User: The target is a bacterial Cro/Cl family transcriptional regulator: MKNKSDFKEFIGKHYGTQTRMAKELGITAATINGWIKRNPRGILKYAPEIVKDKNVTASQIVWEVMHHERYLQE

The starting binder is a nanobody: QVQLAETGGGLVQPGGARTLSCAASESISNFYVMGWYRQAPGKPRELVAEIFLNGFKEYGDSLKGRFTISRDNAANTVNLQMNNLAPEDTALYYCNALWVGRRDFGLYWGQGTQVTVSS

Where do they meet?

Reply: All structures and outcomes here are computed, and none is confirmed by experiment. Numbering runs sequentially along each chain, without an antibody scheme.

The site is mostly helical, with nonpolar target residues L44, A47, P48, V51, A58, V62, W63 and M66 alongside polar R41, T57 and S59. The binder's CDR1 places Y32 against target L44, A47 and V62, with a hydrogen bond to the L44 backbone. CDR2 contributes F52, F56 and E58. In CDR3, L98, V100 and F105 gather around target V62, while the backbone of G101 and R102 hydrogen-bonds to target R41.

User: What do the binder mutations L98I and L107I do together?

Reply: Predicted binding is about the same, so the starting design remains the running best. Like leucine, I98 rests against target A58, S59 and V62. I107 grazes target S59 and M66, where L107 has no stable contact. Gains elsewhere at target T57 and A58 may offset losses at A47, K52 and V62.

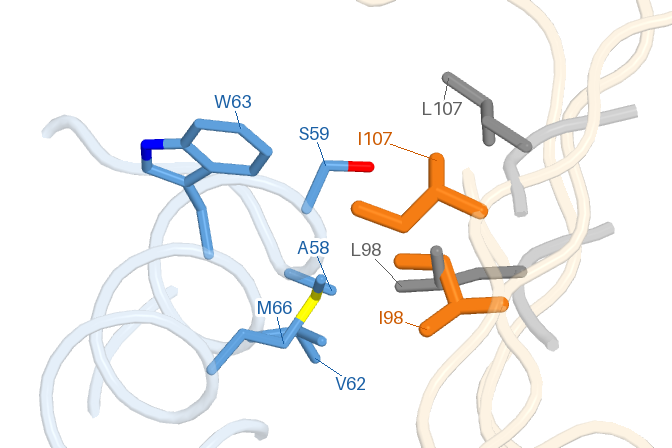
L98I and L107I are shown with target A58, S59, V62, W63 and M66, with old side chains gray, new ones orange and target residues blue. Each close-up shows one of several predicted models, with close polar atoms joined by dashes; the description keeps to bonds found in a majority of the models.

User: What about F52G with V100L?

Reply: Predicted binding is far weaker. The variant cannot be placed reliably, so its contacts are unknown. Binder F52 covers target A47, P48, V51 and A58, and removing its ring plausibly leaves that patch bare, though V100L may contribute.

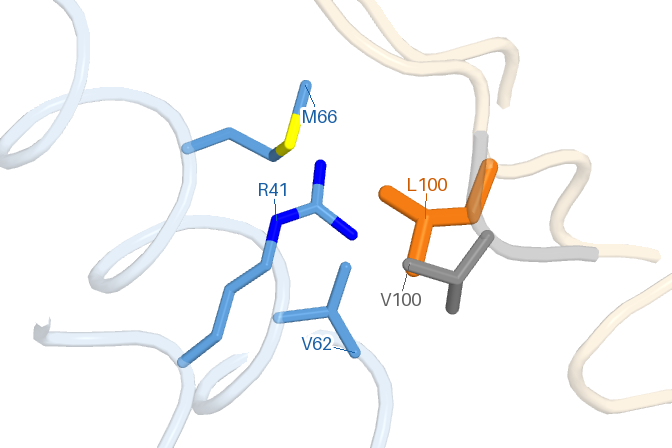
V100L is shown with target R41, V62 and M66.

User: And V100L alone?

Reply: It is predicted to be harmful, though less so than the pair. Valine sits against target V62, whereas leucine only brushes L44, V62 and M66. Binder Y32 and L98 also lose contact with target A47 and A58, respectively, despite gains elsewhere. Leucine's shape may fit this spot poorly.

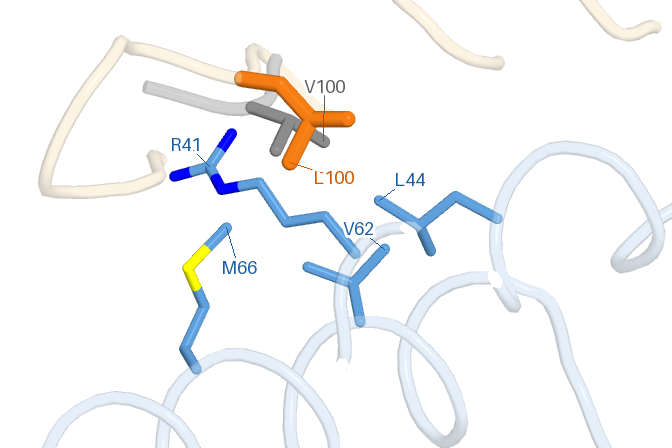
V100L appears with target R41, L44, V62 and M66.

User: How does Y32H with R102I fare?

Reply: The pair is predicted to be very harmful, and no dependable binding arrangement emerges. Histidine may be too short to reproduce tyrosine's hydrogen bond to target L44. Binder R102 meets target R41 through its backbone, which a branched isoleucine could distort. Either mutation could be responsible.

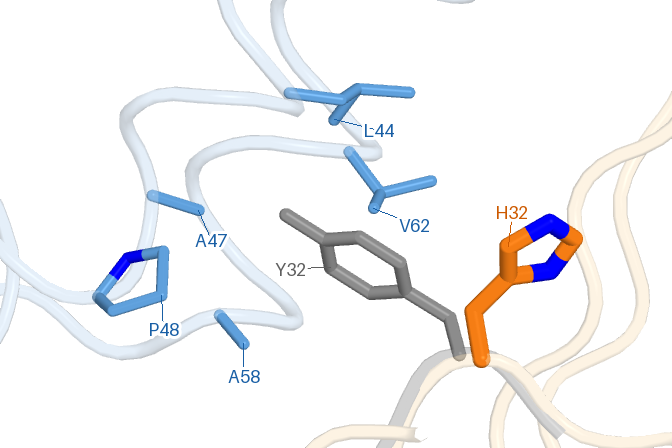
Y32H is shown with target L44, A47, P48, A58 and V62.

User: What happens with G101N and D104N?

Reply: Binding is predicted to weaken, and the variant's placement is uncertain. In the running best, the G101 backbone bonds to target R41, while D104 only skims target M66. Glycine permits backbone shapes that other residues resist, so replacing it may disturb the loop, but this pair does not isolate that effect.

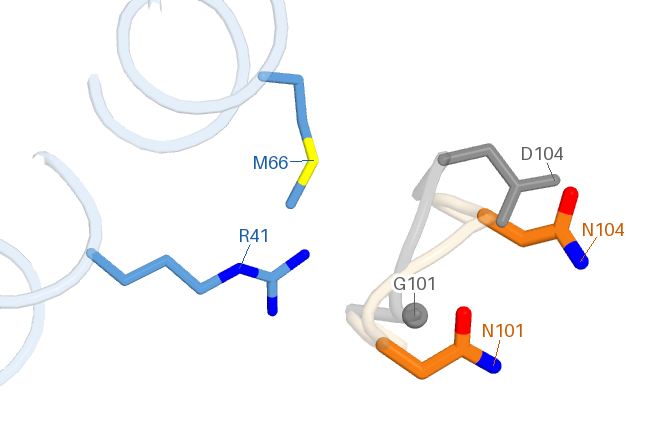
G101N and D104N are laid onto the earlier design's pose, beside target R41 and M66.

User: And Y32L with L98Y?

Reply: Predicted binding drops sharply, with no trustworthy pose to inspect. Leucine lacks the hydroxyl that could bond to target L44, and tyrosine may crowd the space L98 occupies against target A58, S59 and V62.

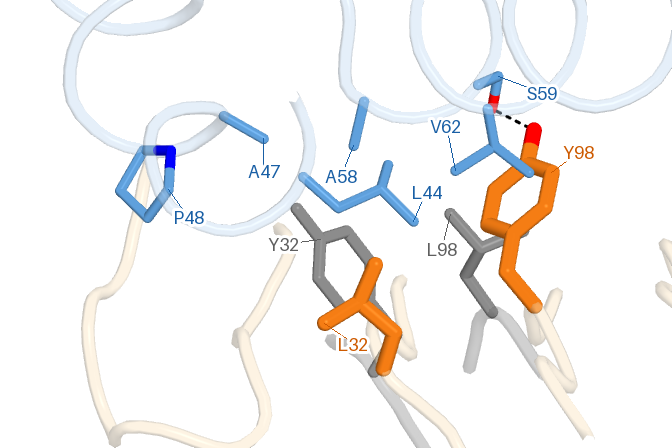
Y32L and L98Y appear with target L44, A47, P48, A58, S59 and V62.

User: What do F56L and V100I do?

Reply: They are predicted to be harmless, with no real gain, so the running best stays. L56 keeps phenylalanine's contact with target P48, and I100 keeps valine's with target V62, although binder Y32 loses target A47. Isoleucine branches next to the backbone as valine does, which may explain why it seems better tolerated than leucine at 100.

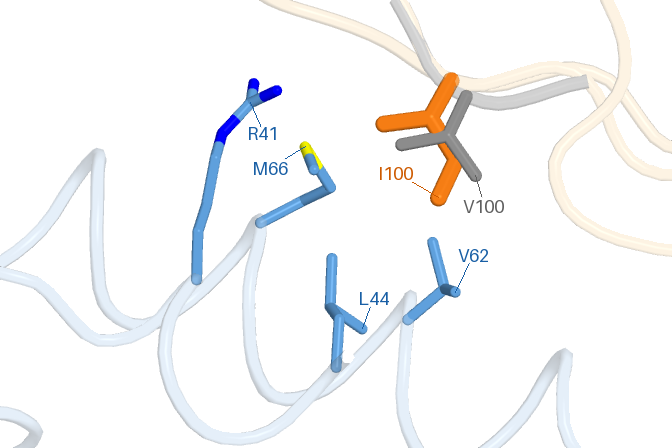
V100I is shown with target R41, L44, V62 and M66.

User: What about F52Y?

Reply: Predicted binding is essentially unchanged, and the mutation is not kept. Tyrosine still covers target A47, P48 and A58, though no longer V51. The shared aromatic ring probably does most of the work.

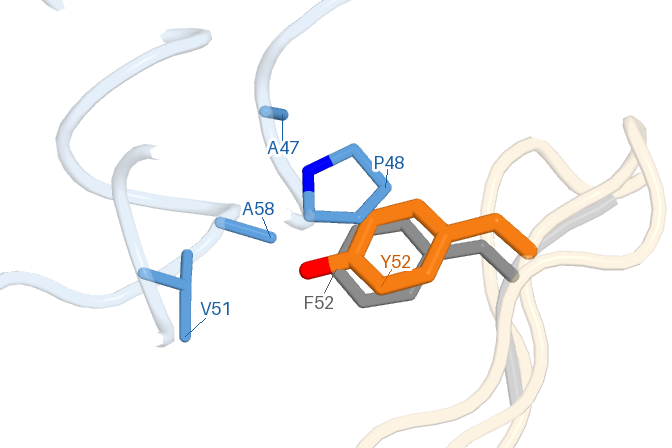
F52Y is shown with target A47, P48, V51 and A58.

User: How about Y32D with E58I?

Reply: Much weaker binding is predicted, and the new contacts cannot be assigned. Aspartate would put a charge where tyrosine meets nonpolar target L44, A47 and V62. Isoleucine also replaces a glutamate lying against target K52, so both changes could be costly.

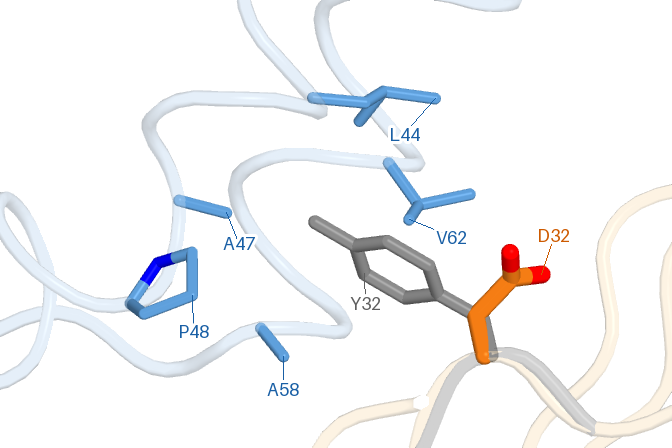
Y32D is laid onto the earlier design's pose, with target L44, A47, P48, A58 and V62.

User: And L98G with V100A?

Reply: This variant is predicted to bind more weakly, and it has no well-defined pose. Both original side chains touch target V62, and L98 also reaches target A58 and S59. Shrinking them together probably sacrifices buried nonpolar surface.

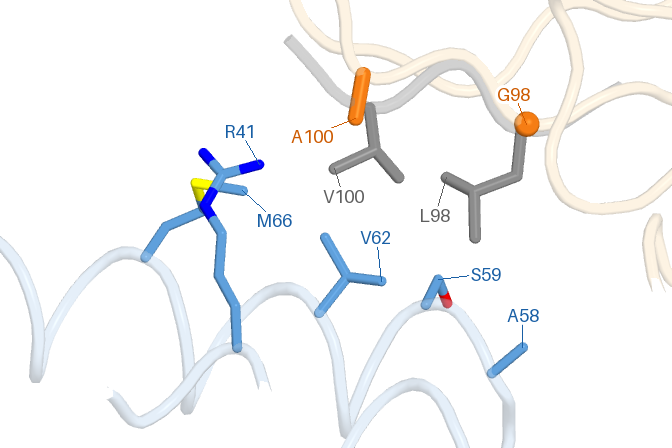
V100A and L98G are laid onto the earlier design's pose, with target R41, A58, S59, V62 and M66.

User: What happens with V33A and L98I?

Reply: Predicted binding is stronger, and this variant becomes the running best. Local contacts hardly change: residue 33 still grazes target A58, and residue 98 still meets target A58, S59 and V62. However, binder framework residues Y37 and L47 now engage target T57, Y37 with a hydrogen bond, while binder Y32, E58 and V100 lose contact with target A47, K52 and V62, respectively.

The smaller alanine may let the binder settle toward target T57. The earlier neutral variant containing L98I hints that V33A matters, but neither mutation is seen alone.

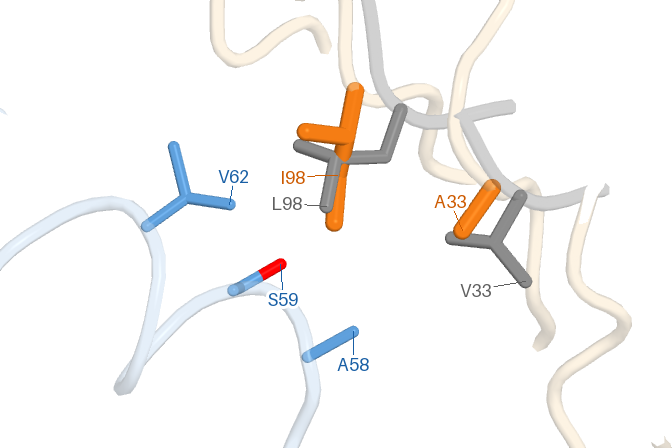
L98I and V33A are shown with target A58, S59 and V62.

User: On that background, what does E58N do?

Reply: It is predicted to be helpful and joins the running best. Asparagine touches target V51, as glutamate does in this background, and binder F56 now reaches V51 too. A shorter, uncharged side chain may be easier to accommodate beside that nonpolar residue.

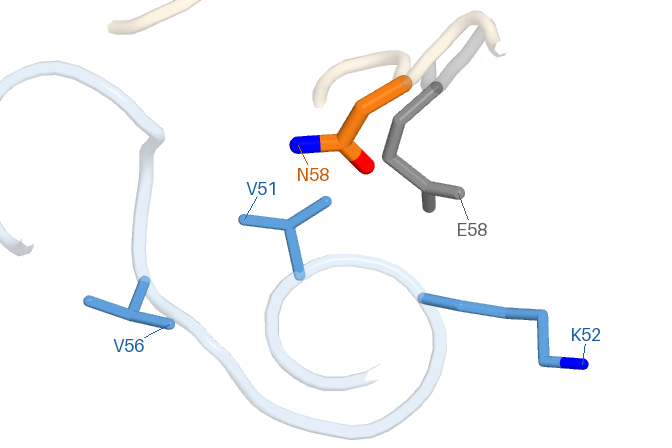
E58N is shown with target V51, K52 and V56.

User: What about G101A?

Reply: Predicted binding weakens, so glycine stays. The backbone hydrogen bond to target R41 gives way to a glancing contact. Binder Y32 loses target V62 and binder L107 loses target M66, although Y37 gains a bond to target S59. Together with the G101N variant, this suggests that the loop needs glycine's small size or flexibility.

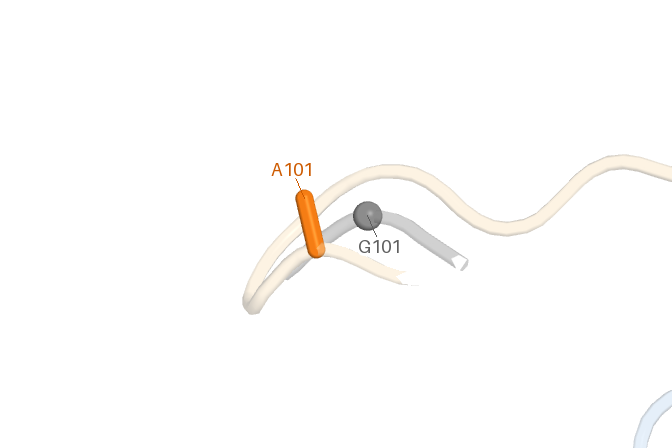
G101A is shown with no target residue close enough to be drawn.

User: How do N58S and L107N fare?

Reply: They are predicted to be very harmful. Serine loosens the contact with target V51, only brushing it and K52. In the running best, L107 lies against target W63 and M66, whereas asparagine hydrogen-bonds to target S59. Binder N96 loses its own bond to S59, and binder E50 and F56 lose contact with target T57 and V51. The new hydrogen bond apparently cannot repay these losses.

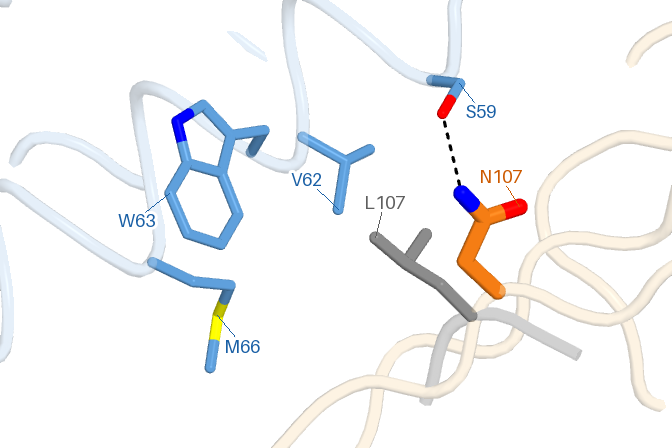
L107N is shown with target S59, V62, W63 and M66.

User: And F56V with L107I?

Reply: Stronger binding is predicted, and both mutations enter the running best. Binder F56 touches target P48, V51 and K52, while valine keeps only P48. I107 retains target M66 but loses W63. These reduced contacts do not explain the gain, and neither mutation can be credited alone.

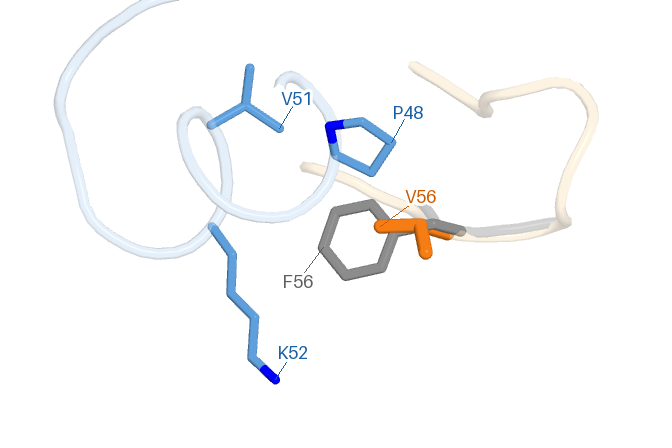
F56V is shown with target P48, V51 and K52.

User: What do A33L and F52P do?

Reply: Predicted binding is far weaker, so neither is kept. L33 presses against target A58 and S59, where alanine only skims A58. Proline gives up phenylalanine's coverage of target A47, P48 and V51 and scarcely reaches A58. Binder Y37 switches its hydrogen bond from target T57 to S59, while binder N96 loses target S59 and I98 loses target A58. Both the missing ring and crowding at 33 could contribute.

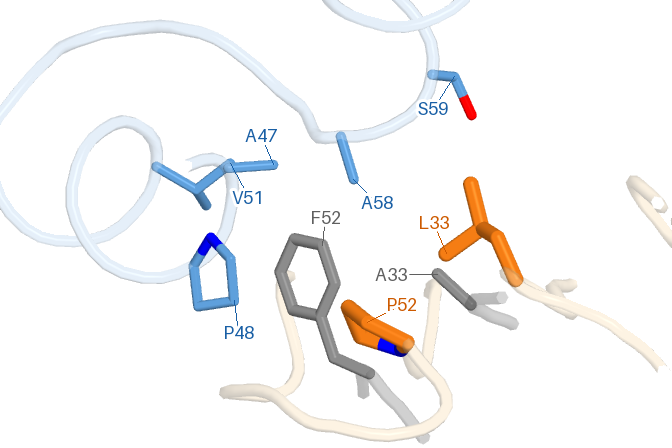
F52P and A33L are shown with target A47, P48, V51, A58 and S59.

User: Which design is best overall?

Reply: The one carrying V33A, F56V, E58N, L98I and L107I. Its predicted binding is far stronger than the starting design's, with moderate confidence in the modelled interface.

Its sequence is: QVQLAETGGGLVQPGGARTLSCAASESISNFYAMGWYRQAPGKPRELVAEIFLNGVKNYGDSLKGRFTISRDNAANTVNLQMNNLAPEDTALYYCNAIWVGRRDFGIYWGQGTQVTVSS

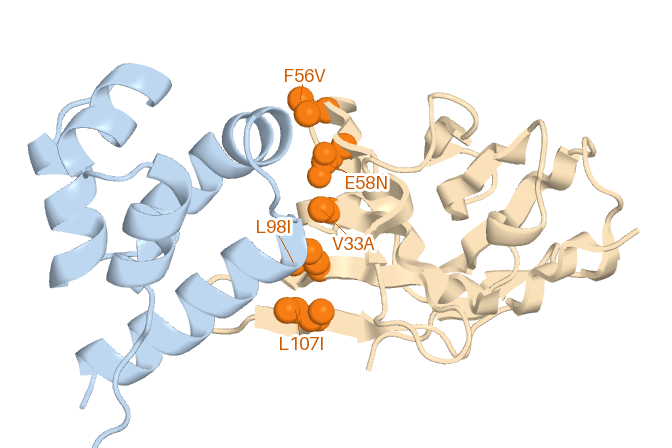
The final complex shows the target in pale blue and the binder in pale orange, with side chains that differ from the start as orange spheres.

User: What does this target want from a binder?

Reply: The predictions favor nonpolar coverage of its helices, edged by hydrogen bonds. That means an aromatic ring at binder position 52, over target A47, P48 and A58, and probably tyrosine at 32 against target L44, though Y32 is only ever changed alongside another residue. Medium aliphatic side chains suit 98 and 107, near target V62 and M66 respectively, and valine or isoleucine suits 100. The best design also has a small alanine at 33, valine at 56 and neutral asparagine at 58, which bonds to the backbone of target V56.

Glycine at 101 preserves a backbone bond to target R41. Binder Y37, E50 and N96 hydrogen-bond to target T57, A58 and S59, and binder F105 covers target R41, V62, V65 and M66, although no variant tests those binder positions.

The predictions disfavor alanine at 101 and leucine at 100. From paired mutations, they also caution against replacing Y32, removing the ring at 52, enlarging 33, putting glycine or tyrosine at 98, and trading the nonpolar contact at 107 for a polar one.